Researcher: The target is the Ribonuclease P protein component from a member of the Patescibacteria group.

Target sequence: MLAKNNRLRLKKEYDQVFKKGQRYSSPFFNLVIHHLVDSKNRFGIIISTNISKKATVRNLLKRRIRAIIKKHLSEFKDGFDIVIIAKISSVLLSYSELEQELVSLFYKSHILKNKE

Starting binder, a nanobody: QVKLEESGGGLVQAGRSLRLSCAASEHTGILEYMGWFRQAPGKERESVAVISRDGSSISYADSVKGRFTISRDNAKKTLYLQMNSLKPEDTAVYYCAAVESRPRGKSSWGQGTQVTVSS

Predicted starting complex, target first:
Amino acid sequence: MLAKNNRLRLKKEYDQVFKKGQRYSSPFFNLVIHHLVDSKNRFGIIISTNISKKATVRNLLKRRIRAIIKKHLSEFKDGFDIVIIAKISSVLLSYSELEQELVSLFYKSHILKNKE
Amino acid sequence: QVKLEESGGGLVQAGRSLRLSCAASEHTGILEYMGWFRQAPGKERESVAVISRDGSSISYADSVKGRFTISRDNAKKTLYLQMNSLKPEDTAVYYCAAVESRPRGKSSWGQGTQVTVSS
Repeated sequence: MLAKNNRLRLKKEYDQVFKKGQRYSSPFFNLVIHHLVDSKNRFGIIISTNISKKATVRNLLKRRIRAIIKKHLSEFKDGFDIVIIAKISSVLLSYSELEQELVSLFYKSHILKNKE
Repeated sequence: QVKLEESGGGLVQAGRSLRLSCAASEHTGILEYMGWFRQAPGKERESVAVISRDGSSISYADSVKGRFTISRDNAKKTLYLQMNSLKPEDTAVYYCAAVESRPRGKSSWGQGTQVTVSS
């Protein structure tokens, strides 16, 4: 699982990302990214009850997203606060499809290291 | 595993309507979510509309909101997409997708049906 020091935890941390961050979108997620100086990457995941009223569905989706972040953690540039907001369409994706869509969105948002 | 078969695609003039259907068979669990996706040549696949089993959660892409209506008939195991006021930009292969409650929320996709909107 994703370590605690890589998680957004406080309301004010989320608020700063929403106020100052740059926004990116795909058919499955909204992504909001705020660049900080001299910090580890911290991730927040928002899955609203509008996506599913079943906590088991929301918790599974959140666990899958956290696992994907952990798998790719060394590939990120440093110094970002990142909020991932799931859209309902994400419930239709398998784990591998979720990974593909998230990594593509991370790449488009310029927070991944170049592999050259 | 669930099999999904789309129908109702074709060539249609701009401003007209088309209704897509997707029949589901060979599933062992409840189809928790069903949805329509589309892909135009040279473009990324995009979500068009998604509906939950009881209809309490529905979403549409901004580009189709107000023109397209998703619905499902659980007794017939069929998903529908009513597409009104069609535009050339709606030209794409339309795919049906479903998530079965068992085993473990596995997703399945249809083969797709072509919709071509001429001006």

Everything we discuss here, structures and outcomes alike, is computed; none of it was measured in an assay. Trial 1 is S57->E, in CDR2. Good idea or bad idea for binding?

Modeller: Neither, really: predicted binding holds steady, so S57 stays. In the starting design, the S57 side chain hydrogen-bonds to the backbone of the target's N50, in a helix. E57 reaches the neighbouring loop instead, with hydrogen bonds to S52 and the backbone of K53, plus packing against S52. S107 in CDR3 also gains a hydrogen bond to the backbone of target L92. An acid probably suits this lysine-bearing loop, but here the new contacts seem only to replace the old one.

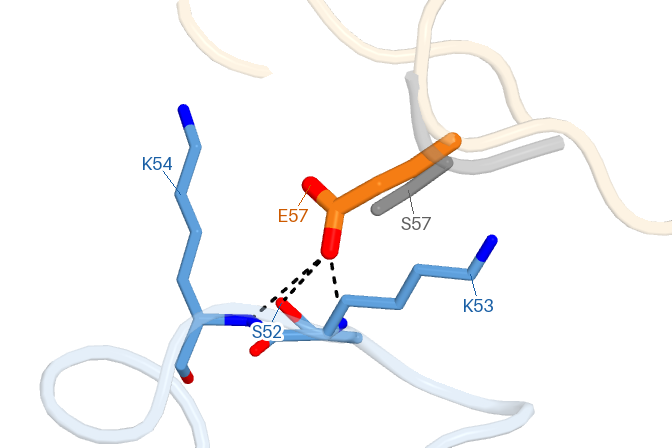
S57->E with the old binder laid onto the new pose, near target residues S52, K53 and K54; the old side chain is gray, the new one orange and the target blue. Throughout, dashed lines are the polar contacts of just the one model drawn; only those that persist from model to model count as bonds in the text.

Researcher: Trial 2 pairs S59->V in CDR2 with A98->V in CDR3. Can you tell me whether binding gets worse or better?

Modeller: Worse, most likely. Before the change, S59 lightly touches I88 on a target helix and A98 does the same to L92. Afterwards, the model can't place either valine reliably. Both mutations add bulk where the contact was slight, which may be the trouble, but the trial can't say which one costs more. Neither is kept.

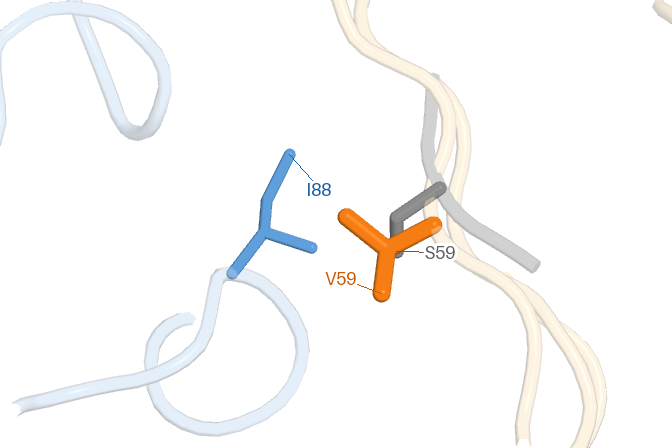
S59->V near target residue I88.

Researcher: Trial 3 is V99->F, in CDR3. Does it impair binding to the target?

Modeller: No; binding is predicted to stay intact, though it doesn't improve, so V99 remains. V99 packs against the target's L92, while F99 packs against V57, on another helix. S107 again picks up a hydrogen bond to the backbone of L92. The larger aromatic ring probably finds a different greasy neighbour, trading one contact for another with little net effect.

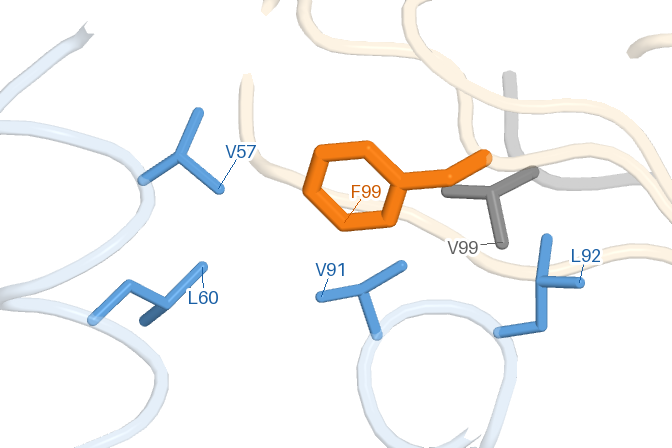
V99->F with target residues V57, L60, V91 and L92.

Researcher: For trial 4, imagine a version that differs from the best design so far only by S59->A. How would its affinity compare?

Modeller: Roughly unchanged, by prediction, and S59 stays. The serine only grazes the target's I88; the alanine packs against it. Losing the polar hydroxyl probably suits a greasy neighbour, but the gain in contact is too small to show in the outcome.

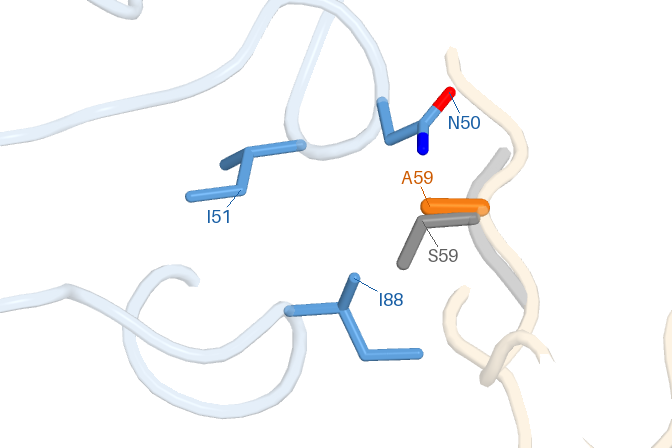
S59->A with the old binder laid onto the new pose, near target residues N50, I51 and I88.

Researcher: Trial 5 is G35->Q, in CDR1. Good idea or bad idea?

Modeller: Bad idea; predicted binding drops, and G35 is retained. Glycine has no side chain, and here it just touches the target's L92. The glutamine has no dependable position in the model. A long, polar side chain is probably a poor match for the greasy surface around L92.

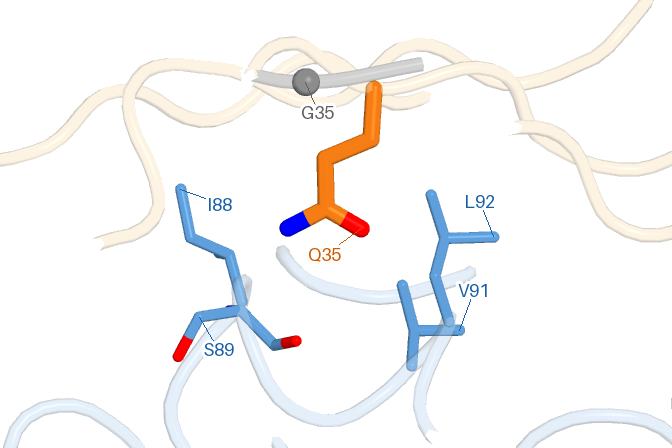
G35->Q with target residues I88, S89, V91 and L92.

Researcher: Trial 6 returns to CDR2 with S57->D. Would binding get worse or better?

Modeller: Better, most likely, so D57 is carried forward. The old serine's hydrogen bond to the backbone of N50 gives way to hydrogen bonds from D57 to S52 and the backbone of K53, with packing on S52 and K54. Elsewhere, S47 now packs on I88, V50 adds V91 to its contacts, and K65 hydrogen-bonds to N50. The acid's negative charge probably suits the two lysines in this loop. E57 has the same charge without the same benefit, so the shorter side chain may simply fit better.

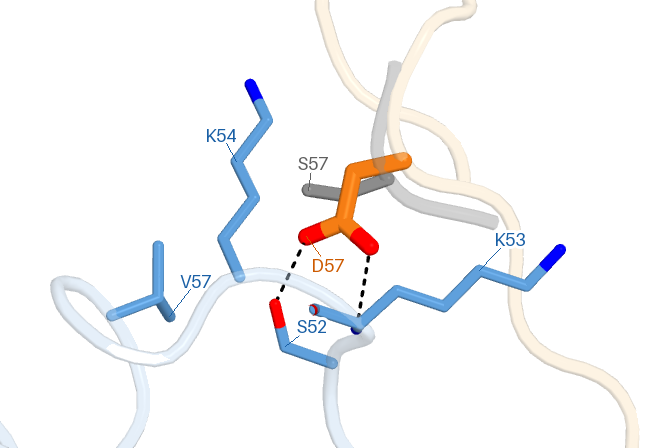
S57->D with the old binder laid onto the new pose, near target residues S52, K53, K54 and V57.

Researcher: With D57 in place, trial 7 combines V50->L in CDR2 with K106->R in CDR3. Does that impair binding?

Modeller: Yes, binding is predicted to be impaired, so neither mutation is kept. L50 packs on the same target residues as V50 did: I88, V91 and L92. K106 packed on the target's E97, but R106 merely grazes S94. The framework residue E44 also loses its salt bridge with the target's K108. Those lost contacts may account for the drop, but the pair was tried together, so neither change can be singled out.

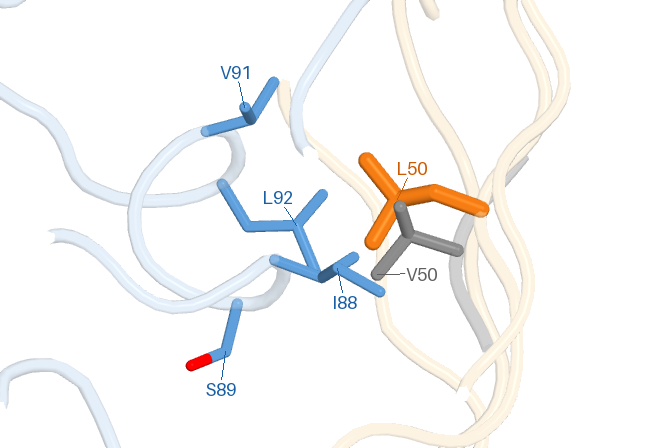
V50->L with target residues I88, S89, V91 and L92.

Researcher: In trial 8, imagine the best design so far changed only by M34->L in CDR1 plus A97->W in CDR3. How would its affinity compare?

Modeller: Much lower, by prediction; both are dropped. M34 and A97 each make slight contact with the target's L92, and the model places neither replacement with confidence. Swapping alanine for tryptophan is a huge increase in size, so crowding is a plausible cause. Still, nothing here separates it from the gentler methionine-to-leucine change.

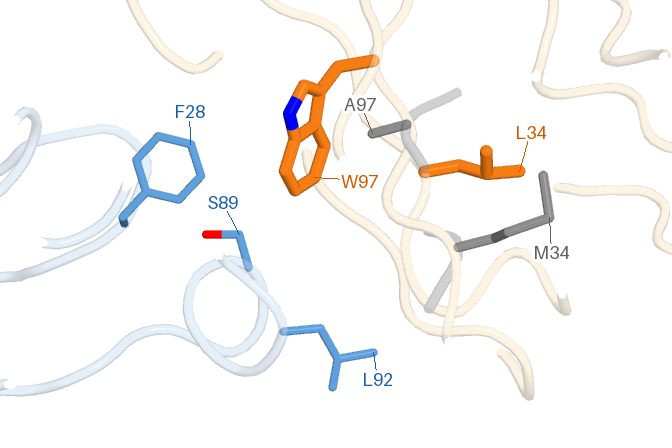
A97->W and M34->L with target residues F28, S89 and L92.

Researcher: Trial 9 is K106->I alone. Good idea or bad idea?

Modeller: Neither; binding is expected to hold steady, and K106 stays. The lysine packs along the target's E97, its opposite in charge. The isoleucine, with no charge to offer, has no lasting contact with the target. S107 gains a hydrogen bond to the backbone of L92, which may offset the loss.

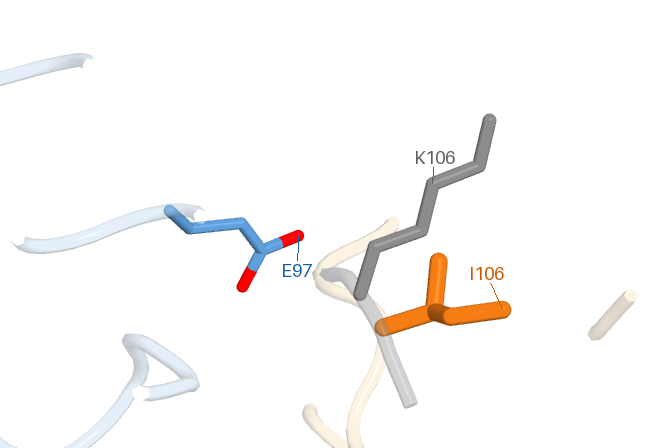
K106->I near target residue E97.

Researcher: Trial 10 makes two changes in CDR1, Y33->K plus G35->V. Worse or better?

Modeller: Far worse, most likely, and neither goes forward. Y33 packs on V91 of the target and G35 lightly touches L92. Once they are changed, neither side chain has a trustworthy position. Putting a charged lysine where an aromatic ring met a greasy valine probably hurts, and the added bulk at 35 may too. The trial doesn't divide the blame.

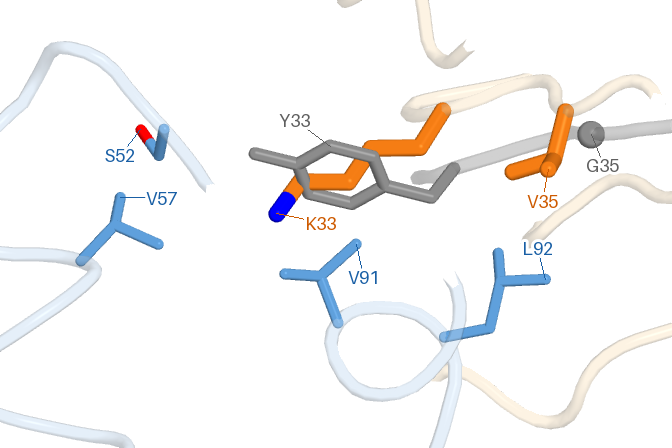
Y33->K and G35->V with target residues S52, V57, V91 and L92.

Researcher: Trial 11 keeps the ring at that position: Y33->F. Does it impair binding?

Modeller: No; predicted binding is left intact, neither better nor worse, so Y33 stays. F33 still packs on V91 and adds V57. Against that, V50 no longer packs on V91, and the backbone of S107 loses a hydrogen bond to E97. Phenylalanine differs from tyrosine only by lacking the hydroxyl, so the aromatic ring is probably what matters most here.

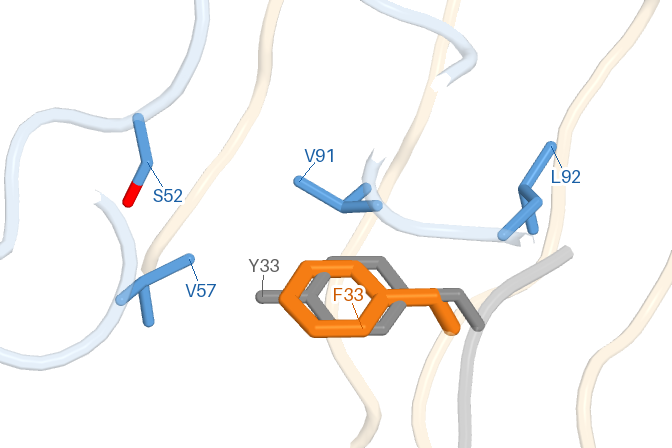
Y33->F with target residues S52, V57, V91 and L92.

Researcher: For trial 12, picture the best design so far with only V50->M. How does its affinity compare?

Modeller: Lower, by prediction, so V50 is kept. The valine packs against I88, V91 and L92, a greasy patch on the target. Methionine is greasy too, but the model finds no secure placement for it. Its longer, more flexible side chain probably fits less well in the space valine fills.

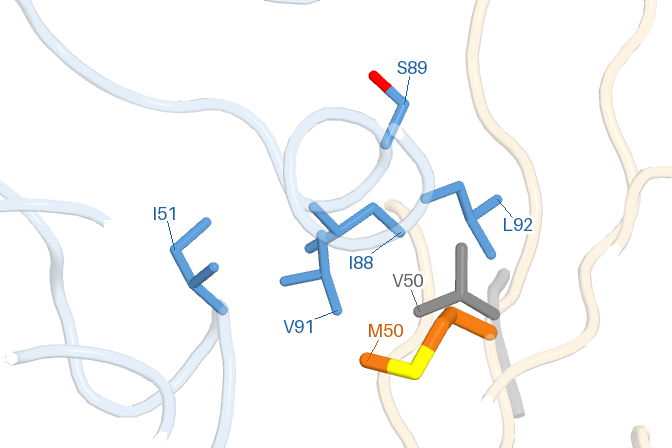
V50->M with target residues I51, I88, S89, V91 and L92.

Researcher: Trial 13 is G105->A, in CDR3. Good idea or bad idea?

Modeller: Neither; the prediction is level, and G105 stays. The glycine's backbone hydrogen-bonds to the target's S94, whereas the alanine only skims that residue. One small methyl group seems to be tolerated, and that single hydrogen bond is probably not critical.

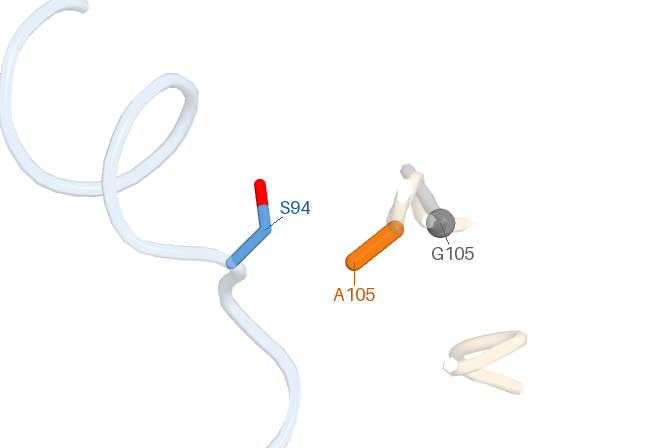
G105->A near target residue S94.

Researcher: Trial 14 is S59->T, in CDR2. Worse or better?

Modeller: Worse, most likely, so S59 remains. In the best design so far, the S59 side chain hydrogen-bonds to the backbones of N50 and I51 and packs on I88. T59 packs on N50 and I51 but loses those hydrogen bonds and the I88 contact. K65 also gives up its hydrogen bond to N50. Threonine keeps the hydroxyl, so its extra methyl group is the likely problem.

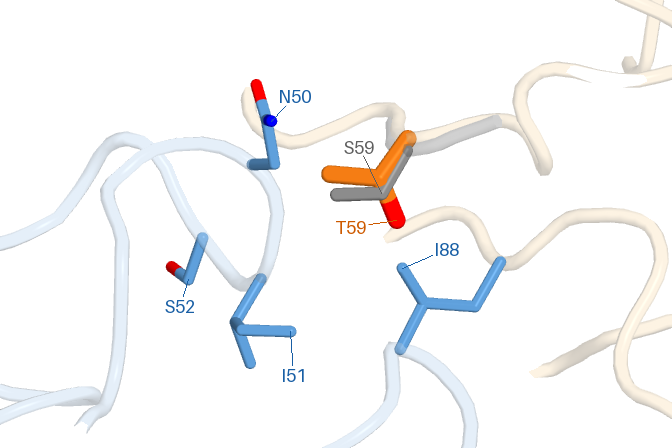
S59->T with target residues N50, I51, S52 and I88.

Researcher: Trial 15 is V99->A, in CDR3. Does it impair binding?

Modeller: No, predicted binding improves, and A99 joins D57 in the best design so far. The contacts don't explain why: valine and alanine both pack on the target's L92, and no other change stands out. The smaller side chain may sit more comfortably, but that is a guess.

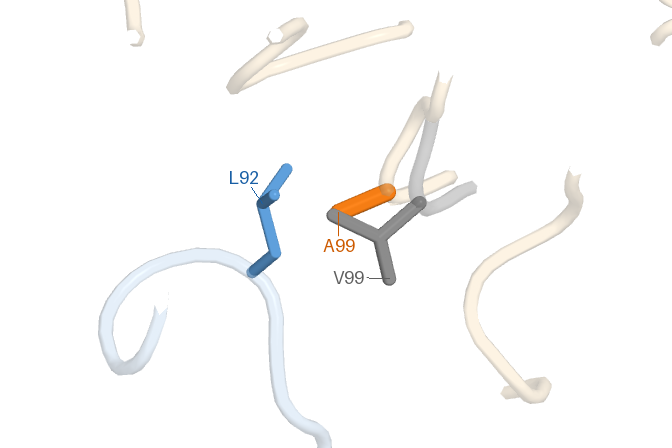
V99->A near target residue L92.

Researcher: On that new background, trial 16 is S59->Y. How would its affinity compare?

Modeller: Lower, by prediction; S59 is kept. Y59 still packs on I88 but loses the serine's hydrogen bonds to the backbones of N50 and I51. Other contacts shift both ways. E32 forms a salt bridge with K54, Y33 hydrogen-bonds to S52, and S107 to the backbone of L92. Meanwhile S47 leaves I88, V50 leaves V91, and S56 loses its hydrogen bond to K54. The large ring probably forces a rearrangement that the new contacts don't repay.

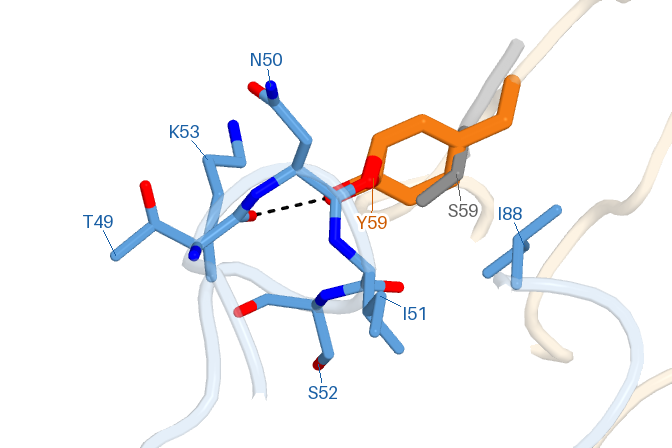
S59->Y with target residues T49, N50, I51, S52, K53 and I88.

Researcher: Trial 17 joins D57->M in CDR2 to G105->A in CDR3. Good idea or bad idea?

Modeller: Bad idea; binding is predicted to drop, and both are rejected. D57's hydrogen bonds to S52 and the backbone of K53 disappear, as does its packing on S52 and K54. M57 only brushes N50, I51 and I88. Position 105 grazes S94 before and after. S107 gains hydrogen bonds to the backbones of L92 and S94, while S47, V50 and S56 lose contacts with I88, V91 and K54. G105->A alone was neutral on an earlier background, so losing the acid is the likelier cause.

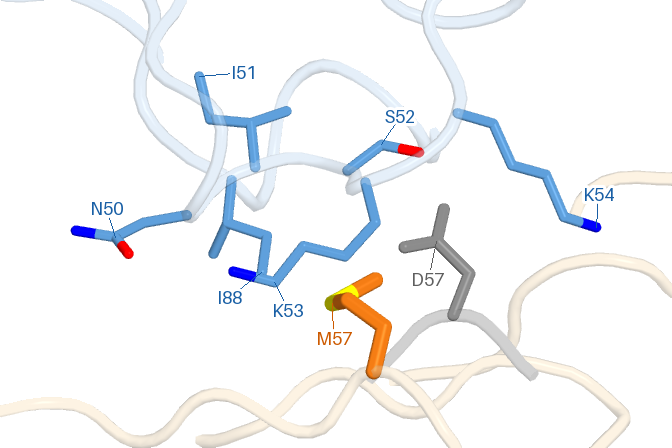
D57->M with target residues N50, I51, S52, K53, K54 and I88.

Researcher: Trial 18 combines G35->A in CDR1 with K106->I in CDR3. Worse or better?

Modeller: Better, most likely, and both are carried forward. G35 barely met L92, but A35 packs on it. K106 had only a faint contact with E97; I106 packs on F28, L92 and L93, and its backbone hydrogen-bonds to E97. Y33 adds packing on L92, and Y60's backbone hydrogen-bonds to N50. In exchange, F37 leaves L92, V50 leaves V91, and S107's backbone loses E97. More greasy contact around L92 probably helps. K106->I alone was neutral on an earlier background, but G35->A was never tried alone, so the credit stays with the pair.

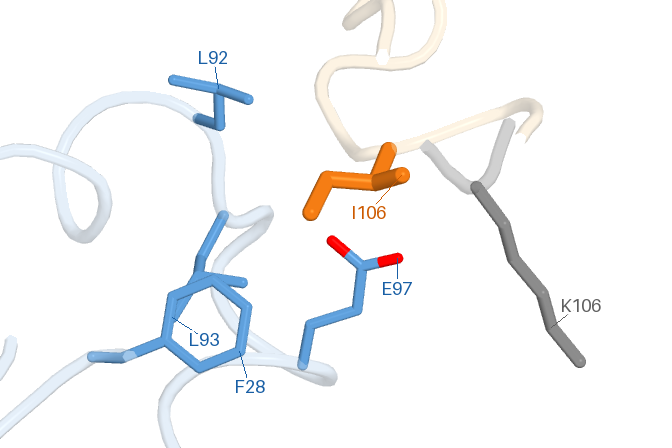
K106->I with the old binder laid onto the new pose, near target residues F28, L92, L93 and E97.

Researcher: So where does the best design end up?

Modeller: It carries S57->D, V99->A, G35->A and K106->I, and is predicted to bind far better than the start.

Final design: QVKLEESGGGLVQAGRSLRLSCAASEHTGILEYMAWFRQAPGKERESVAVISRDGSDISYADSVKGRFTISRDNAKKTLYLQMNSLKPEDTAVYYCAAAESRPRGISSWGQGTQVTVSS

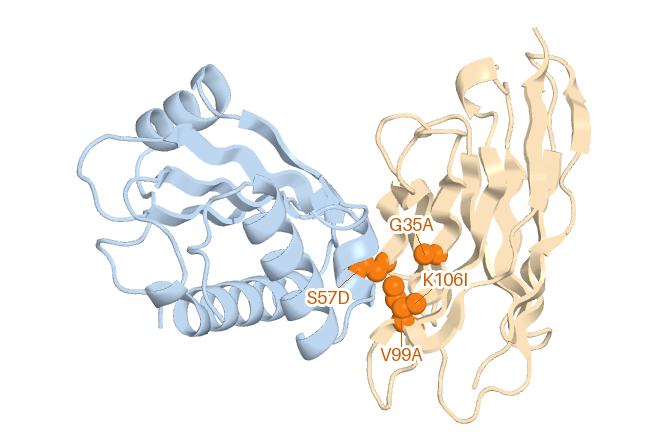
The whole final complex, with the target pale blue, the binder pale orange and the side chains that differ from the start shown as orange spheres.

Researcher: What does this target want from a binder?

Modeller: The predictions favor two kinds of contact. Around I88, V91 and L92, they favor compact, greasy side chains with an aromatic ring beside them. Valine at 50 does better than methionine, and leucine also fell short, though only alongside K106->R. At 33, tyrosine and phenylalanine rank alike; lysine was in a pair that did far worse.

Small residues are favored at several positions. At 35, glutamine hurts and alanine is part of a winning pair. At 99, alanine beats valine, though phenylalanine is tolerated. At 59, serine or alanine is the safer choice: threonine and tyrosine both lower predicted binding, as does valine in a pair. At 106, isoleucine is acceptable alone and appears in the best design, packing on F28, L92 and L93.

The second kind of contact is polar, at the loop holding S52, K53 and K54. There the predictions favor aspartate at 57, with glutamate no better than the original serine and methionine probably harmful. What to avoid, then, is bulk at 59, a long polar side chain at 35, and giving up the acid at 57.